Side-chain replacements in a nanobody against a grass DUF4219 protein

The target, a DUF4219 domain-containing protein from Poaceae: MGCIKDIPTLKGDNYAEWKRKLDLAFILGEVDWVLITPCPIEPAELIKGENESDADWQKRQRDNAPLVMSYDIEQKKWSLANKKCLAVVKNTIEPTILGSIPECDAVSEYLERIKSQFTGSSKTYAT

The starting binder, a nanobody: EVQLVESGGGVVQPGGSLRLSCVASRIDFSEDVMAWYRQTPGNQRDWLATILSPDFSFYADSVKGRFTVSRDNAKNTVYLQMNSLRPEDTALYYCRDEIDDYWGQGTLVTVSS

Structure prediction before any mutation:
């Protein structure tokens, strides 16, 4: 791990090298999965049906509790990994270039915005 | 609430060394991304180094090979070892929690010729 501490600063002429080193850093930091995993979606709030018995309602609530707990765990994992990736990206970009990139919450989208600026294509990775 | 306290600043001659410390008051420090910045009067804060884990750190080009960031999670402390100091390293040095966006108050380093 100490051997992967040289992510070059992103400048106008080294996008491909920067991206390759960045991707390796994400793998070694065990945060690369966040690039292809969407932010978990919060389970919908349960609403008791008009004709639903109290017993059936209570059963649905009990069955839903593990889904809410799983969401809470996965959202925290995702949010932390996403923030770690954003920190690495933002701190390896030359300040004048950094200031020209629109802010967003997800590192996967942020990386697409950076790529668009250096390759002249906003759709290269869209599939 | 996170509180970050830097220490270890002082006056050194060019070519000298100094070790800065940043103590954090969080119980879950081991998952935080910590960084060092510096600021000279009239300028924005410049990023210097970031550490994600004891084995994963990276540096600004201006300090690579001279500065080393490290952390001791048992002590909730991040260090910046600064070697081969130059007059242009004179600045107020801050640590930052990159996850929760907290800053320390800074510690002054002066490299006098």
């Amino acid at each position: 791990m100490g051997c992967i501490k040289d992510i070059p600063t992103l400048k106008g002429d080294n996008y491909a090298e920067w991206k390759r080193k960045l991707d390796l850093a994400f793998i070694l930091g065990e945060v690369d999965w966040v690039l292809i995993t969407p932010c978990p979606i919060e389970p919908a709030e349960l609403i008791k049906g008009e004709n639903e018995s109290d017993a059936d309602w209570q059963k649905r609530q009990r069955d839903n509790a593990p889904l809410v707990m799983s969401y809470d765990i996965e959202q925290k994992k995702w949010s932390l990994a996403n923030k770690k990736c954003l920190a690495v990206v933002k701190n390896t970009i030359e300040p004048t270039i950094l200031g020209s990139i629109p802010e967003c919450d997800a590192v996967s989208e942020y990386l697409e915005r950076i790529k668009s600026q250096f390759t002249g294509s906003s759709k290269t990775y869209a599939t | 609430e996170v509180q970050l306290v830097e220490s270890g600043g002082g006056v050194v001659q060019p070519g000298g060394s100094l070790r800065l410390s940043c103590v954090a008051s969080r119980i879950d420090f081991s998952e935080d991304v910590m960084a060092w910045y510096r600021q000279t009067p009239g300028n924005q804060r410049d990023w210097l180094a970031t550490i994600l884990s004891p084995d994963f750190s990276f540096y600004a080009d201006s300090v690579k090979g001279r500065f080393t960031v490290s952390r001791d999670n048992a002590k909730n402390t991040v260090y910046l070892q600064m070697n081969s100091l130059r007059p242009e390293d004179t600045a107020l040095y801050y640590c930052r929690d990159e996850i929760d966006d907290y800053w320390g108050q800074g510690t002054l380093v002066t490299v006098s010729s």

The site combines a loop at the target's N terminus, Met1 to Ile7, with helical surface that includes Ala25, Phe26, Gly29, Leu80, Lys83, Lys84, Ala87, Val88, Asn91 and Thr92. Numbering is sequential along each chain and follows no antibody scheme. None of these binders has been made or tested, so all structures and outcomes are predictions.

Each variant is built on the working design, the best so far, and compared with it. At first this is the starting nanobody, which has no reliable placement on the target.

1. Q: E31L+D55S+F56L removes acidic side chains from the binder's CDR1 and CDR2 loops, along with a CDR2 ring. The old residues have no dependable contacts. Is this a favourable change for predicted binding? A: No, unfavourable. The variant cannot be placed reliably either, so no contact explains the decline.

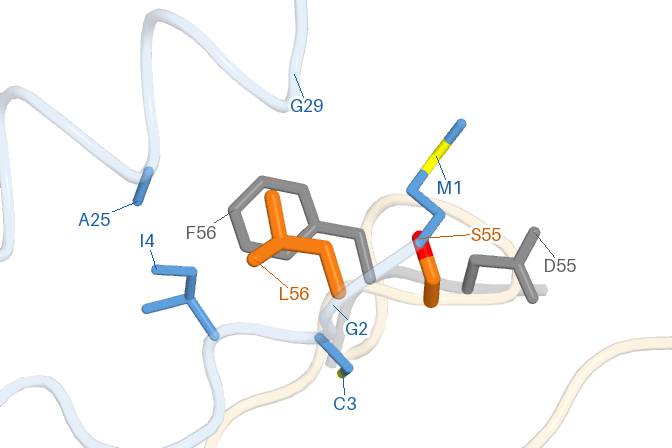
F56L and D55S near target Met1 to Ile4, Ala25 and Gly29, with old side chains gray, new ones orange and target residues blue. These views use one predicted model apiece and draw its polar contacts as dashes; the text follows the consensus of the predictions, so the two can differ.

2. Q: L52F+F58W enlarges two hydrophobic CDR2 residues whose partners are unknown. Is this variant predicted to bind more tightly than the working design? A: No; modelled binding is weaker. With the added aromatic bulk, the binder's position remains uncertain.

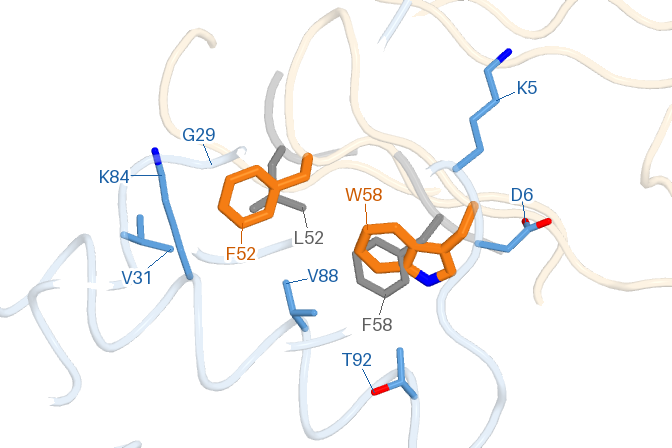
F58W and L52F, with target residues including Lys5, Lys84, Val88 and Thr92.

3. Q: Binder Glu31 and Ser57 have no established partners. How is computed binding affected by E31L+S57P? A: Negatively. Proline restricts the backbone, but without a trustworthy complex neither replacement can be blamed.

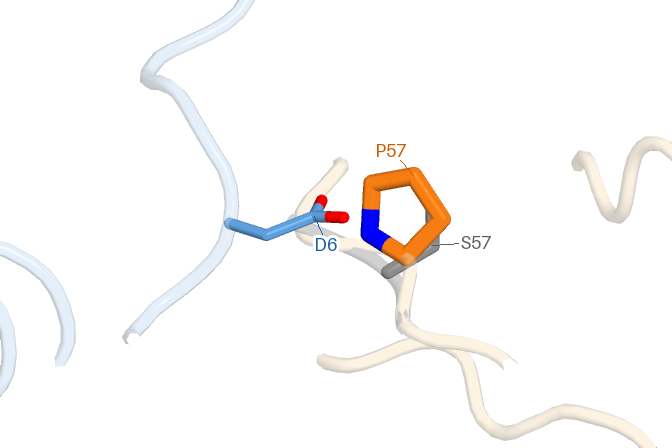
S57P near target Asp6, with the old binder laid onto the new pose.

4. Q: T50S+F58H trims a methyl group from binder Thr50 and gives position 58 a more polar ring, again with no known contacts to lose. Do the predictions favour it? A: No, it is unfavourable, and no clear binding arrangement emerges.

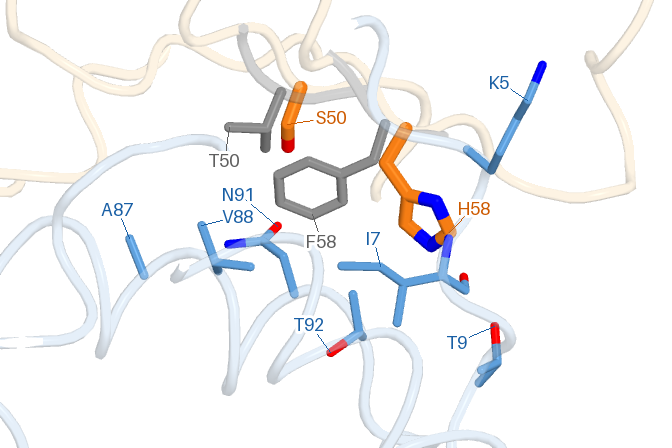
F58H and T50S, with target residues including Ile7, Val88, Asn91 and Thr92.

5. Q: E31I+S57P pairs the proline with isoleucine in place of binder Glu31, whose contacts are still undefined. Is tighter binding expected? A: No; it is predicted to be weaker. The placement stays doubtful and the cause unknown.

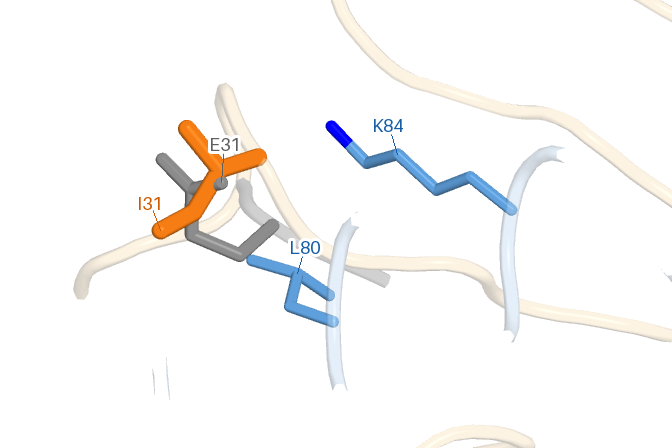
E31I beside target Leu80 and Lys84.

6. Q: T50I+Y59A+E98D changes two CDR2 residues and shortens an acid in CDR3, none with assignable contacts. How does modelled binding respond? A: Negatively. There is no dependable structure from which to read a reason.

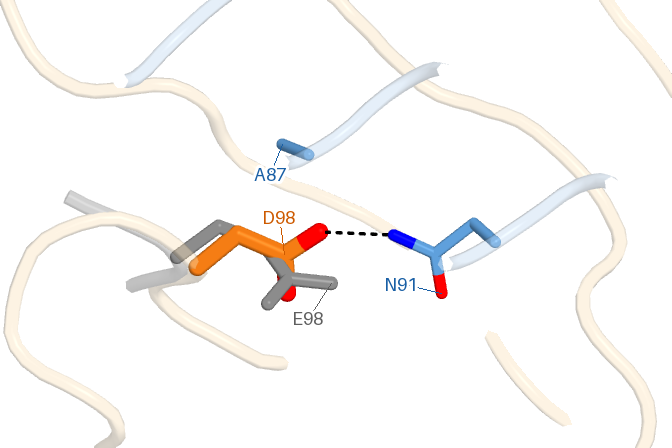
E98D beside target Ala87 and Asn91.

7. Q: S57W+F58Q adds a ring at binder position 57 and removes the one at 58, where the old contacts are unknown. Is that favourable for predicted binding? A: No, unfavourable. The complex is again uncertain, and the starting nanobody remains the working design.

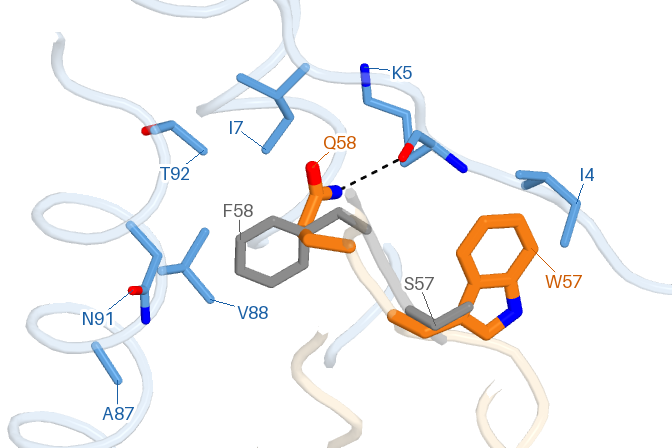
F58Q and S57W, with target residues including Ile4, Lys5, Ile7 and Asn91.

8. Q: L52V+S57T+E98L puts beta-branched residues in CDR2 and a hydrophobic one in CDR3, replacing residues without defined partners. Does this variant bind more tightly in the prediction? A: Yes, far more tightly, and it becomes the working design. The binder now has a credible placement: its Val52 rests against target Lys84, its Thr57 grazes Ile4 and Lys5, and its Leu98 lies against Asn91. Leucine may avoid the cost of burying an acid, but the three replacements share the credit.

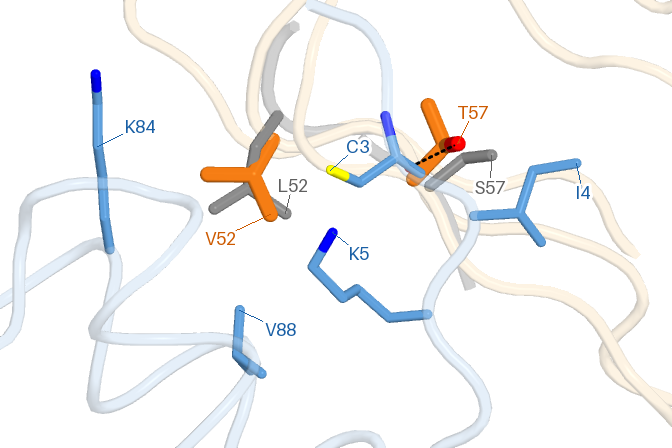
L52V and S57T, with target Cys3, Ile4, Lys5, Lys84 and Val88.

9. Q: Binder Val33 sits against target Lys84 and Ala87, while binder Asp55 just reaches Lys5. How is predicted binding affected by V33T+D55M? A: Very negatively. The reliable placement is lost. A hydroxyl may suit Val33's packing role poorly, or the acid near the lysine may matter.

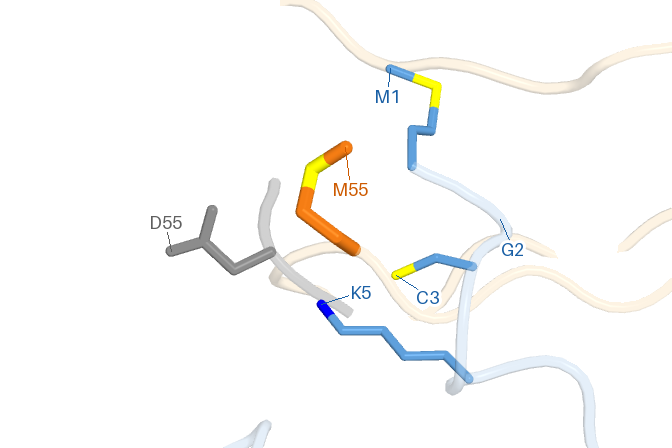
D55M beside target Met1, Gly2, Cys3 and Lys5.

10. Q: Binder Glu31 touches target Leu80 and forms a salt bridge with Lys84, and binder Leu98 meets Asn91. Is E31I+L98Q a favourable change? A: No, it is predicted to be highly unfavourable. The binder no longer has a clear position. Losing the charge pair and making position 98 polar are both possible causes.

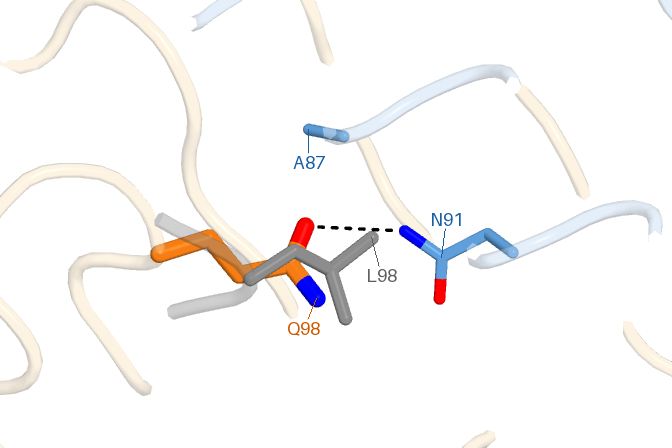
L98Q beside target Ala87 and Asn91.

11. Q: E31I+T57P replaces the same glutamate together with binder Thr57, which brushes target Ile4 and Lys5. Is modelled binding tighter? A: No; it is far weaker. Ile31 finds no lasting partner, and Pro57 only skims target Lys5. Binder Thr50 loses its hydrogen bond to Asn91, and binder Phe56 leaves Phe26. New contacts from binder Asp32, Val52 and Ser53 apparently cannot compensate, nor can separating binder Asp61 from the like charge of target Asp6. Either replacement could be disturbing the fit.

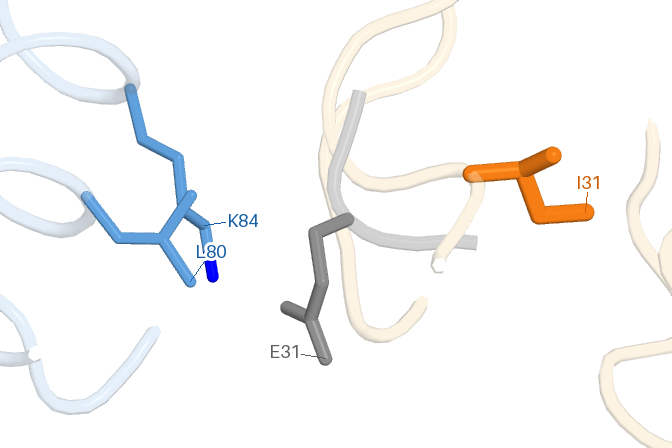
E31I with target Leu80 and Lys84.

12. Q: Next to the lightly engaged Thr57, binder Phe58 nestles among target Lys5, Ile7, Val88 and Thr92. What does T57I+F58H do to computed binding? A: It weakens it greatly, leaving the placement uncertain. Histidine may be too small and polar for this largely nonpolar patch, though the isoleucine could also contribute.

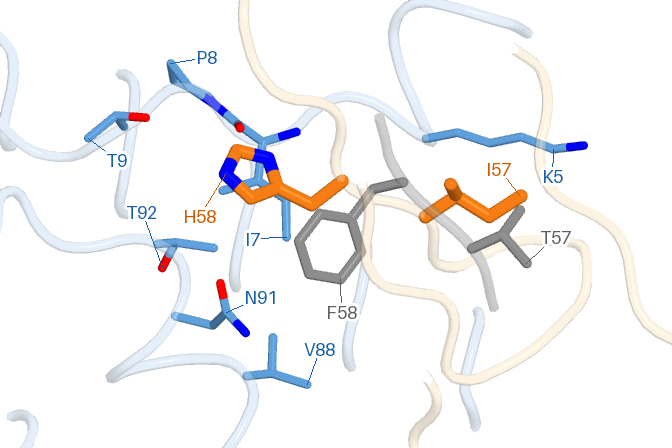
F58H and T57I, with target residues including Lys5, Ile7, Val88 and Thr92.

13. Q: E31N+F58Y puts a neutral amide in place of the binder acid that meets target Leu80 and Lys84, and adds a hydroxyl to the ring beside target Ile7 and Val88. Is this favourable for predicted binding? A: Yes, favourable, and both replacements are carried forward. Binder Tyr58 contacts Ile7, Val88, Asn91 and Thr92 and hydrogen-bonds to Asn91. Binder Asn31 stays against Leu80 without the salt bridge, so that bridge is dispensable here. The added hydrogen bond is a plausible source of the gain, although tyrosine is not tried alone.

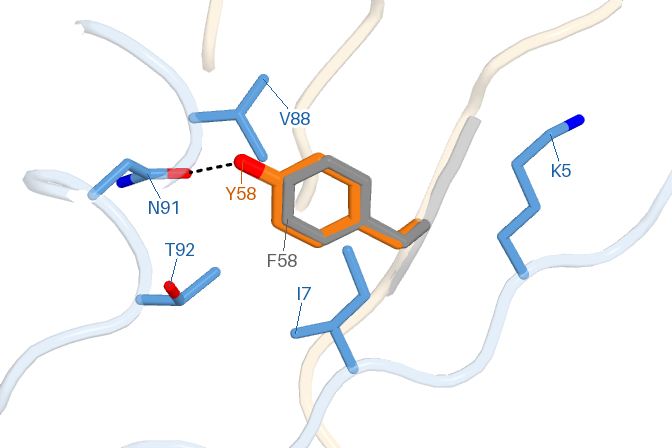
F58Y among target Lys5, Ile7, Val88, Asn91 and Thr92.

14. Q: Binder Val33 leans on target Lys84, and binder Ile99 lightly meets Lys83 and Ala87. Is V33L+I99L expected to bind more tightly than the working design? A: No; predicted binding is much weaker. Leu33 now meets target Ala87, and Leu99 lies along target Lys83 and Lys84. Binder Asp100 gains a salt bridge to Lys83, but binder Tyr37 loses its hydrogen bond to Asn91, and binder Phe56 trades Phe26 for Ile7. The reshaped side chains may gain local contacts at the expense of the wider fit.

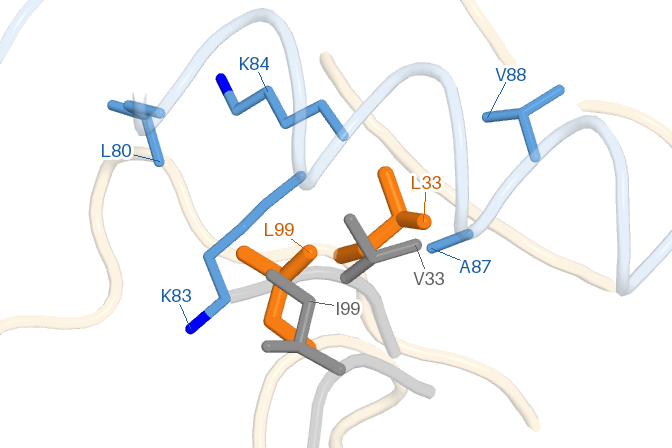
I99L and V33L, with target Leu80, Lys83, Lys84, Ala87 and Val88.

15. Q: Binder Asp55 hydrogen-bonds through its backbone to target Lys5, and binder Phe56 fits among Lys5, Ala25, Phe26, Gly29 and Val88. How is modelled binding affected by D55Q+F56D? A: Very negatively. No dependable complex remains. Putting a charge in the ring's mostly hydrophobic surroundings is the likely problem, though the glutamine's effect cannot be separated.

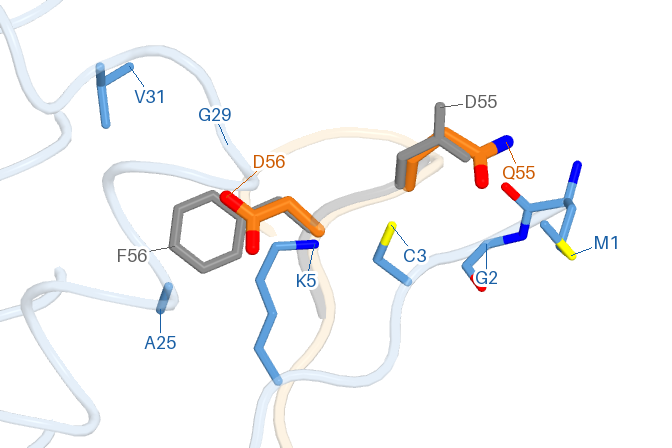
F56D and D55Q, with the variant laid onto the earlier design's pose, near target residues including Gly2, Lys5, Ala25 and Gly29.

16. Q: F56L+T57Q+Y58W replaces that same binder ring, the threonine grazing target Lys5 and the tyrosine bonded to target Asn91. Is the predicted effect favourable? A: No, unfavourable. Leu56 keeps only target Lys5, which Gln57 also brushes. Trp58 still covers target Ile7, Val88 and Thr92 but makes no bond to Asn91. Hydrophobic character alone seems insufficient at positions 56 and 58.

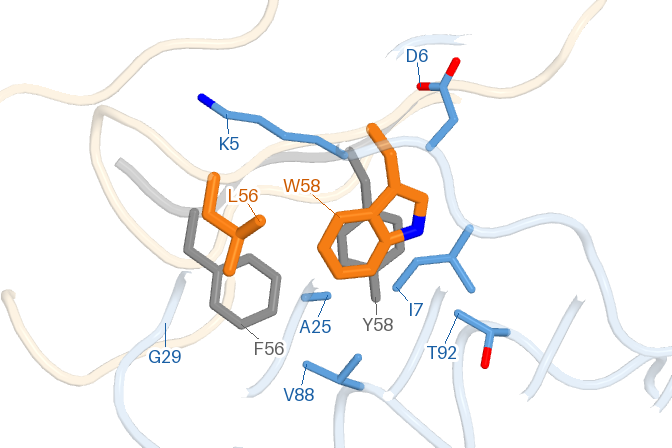
Y58W and F56L, with target residues including Lys5, Ile7, Ala25, Val88 and Thr92.

17. Q: Neither Asp32 nor Asp101 of the binder holds a consistent contact with the target. Does D32S+D101E bind more tightly in the prediction? A: Yes, and it becomes the working design. Ser32 and Glu101 also lack lasting target contacts, while binder Ile99 now settles against target Lys84. An indirect adjustment of the loops is possible, but the contacts do not fully explain the gain.

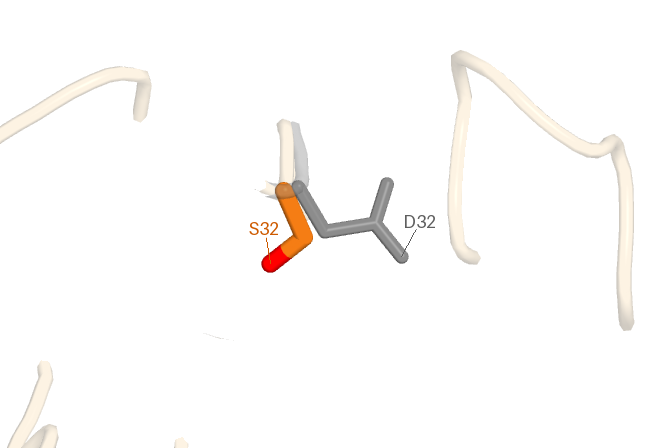
D32S, with no target residue close enough to be drawn.

18. Q: Binder Tyr58 sits among target Lys5, Ile7, Val88 and Thr92 and bonds to Asn91, which binder Leu98 also touches. How is computed binding affected by Y58F+L98H? A: Very negatively, and the placement becomes unreliable. Phe58 is compatible with a defined complex in variant 8, which casts suspicion on the polar ring of His98, though losing the hydroxyl may add to the cost.

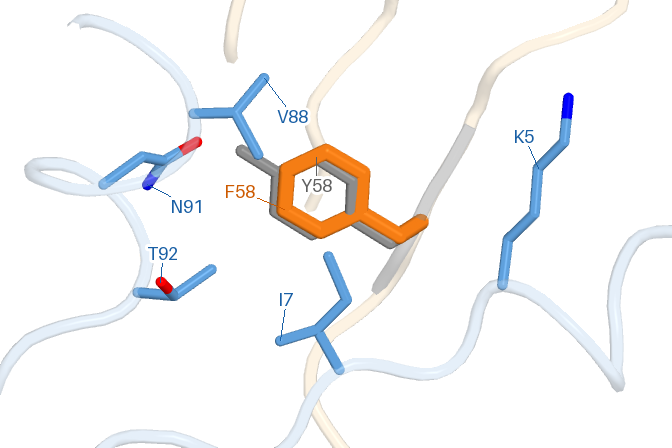
Y58F among target Lys5, Ile7, Val88, Asn91 and Thr92.

19. Q: F56L+Y58R removes the binder ring beside target Ala25, Phe26 and Gly29 and the one spanning target Ile7, Val88 and Asn91. Is this favourable for predicted binding? A: No, unfavourable. The binder shifts, and its Leu56 moves to target Met1, Gly2 and Ile4. Its Arg58 lies against Ile4, Lys5 and Thr92, hydrogen-bonding to Thr9 and the backbones of Ile7 and Asn91. Binder Glu101 gains a salt bridge to Lys90 and binder Thr50 presses against Asn91, but binder Trp47 loses its bond to Asn91. The new contacts apparently do not repay the lost aromatic packing.

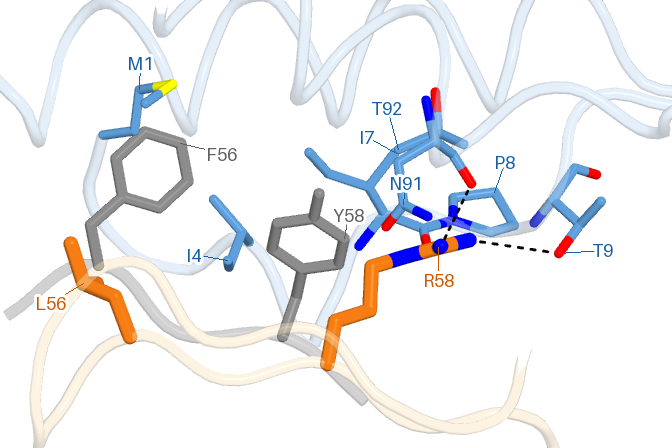
Y58R and F56L, with target residues including Met1, Ile4, Ile7, Thr9 and Asn91.

The best design overall is variant 17, which carries E31N+D32S+L52V+S57T+F58Y+E98L+D101E. It has a confidently modelled interface and is predicted to bind far better than the start.

Its sequence: EVQLVESGGGVVQPGGSLRLSCVASRIDFSNSVMAWYRQTPGNQRDWLATIVSPDFTYYADSVKGRFTVSRDNAKNTVYLQMNSLRPEDTALYYCRDLIDEYWGQGTLVTVSS

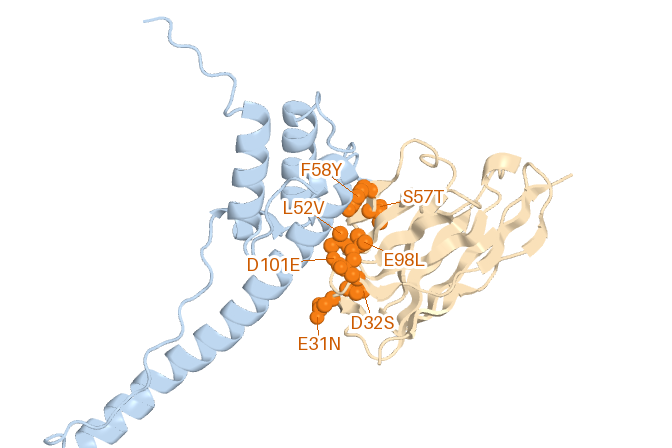
The whole final complex, with the target pale blue, the binder pale orange and side chains that differ from the start as orange spheres.

The predictions favour a binder whose CDR2 bridges the target's N-terminal loop and its helices. At binder position 56 they favour phenylalanine, against target Lys5, Ala25, Phe26, Gly29 and Val88. At 58 they favour tyrosine, which combines packing around target Ile7, Val88 and Thr92 with a hydrogen bond to Asn91. Binder Asp55 and Thr57 hold target Lys5 through their backbones, Asp55 also bonds to the backbone of Gly2, and the binder's framework Lys64 pairs with target Asp6.

Target Asn91 is a focus of the interface, hydrogen-bonding with binder Trp47 and Thr50 as well and lying against the nonpolar Leu98. Nearby, binder Asn31 meets target Leu80, while the beta-branched Val33 and Ile99 together cover target Lys83 and Lys84.

The predictions disfavour variants that remove the rings at binder positions 56 or 58, make 98 polar, put proline at 57, put leucine or isoleucine at 31, or reshape 33 and 99. Every variant combines replacements, so these preferences are inferred from patterns. Across them, extra contacts, even salt bridges, do not improve predicted binding when they come with lost contacts at target Phe26 and Asn91.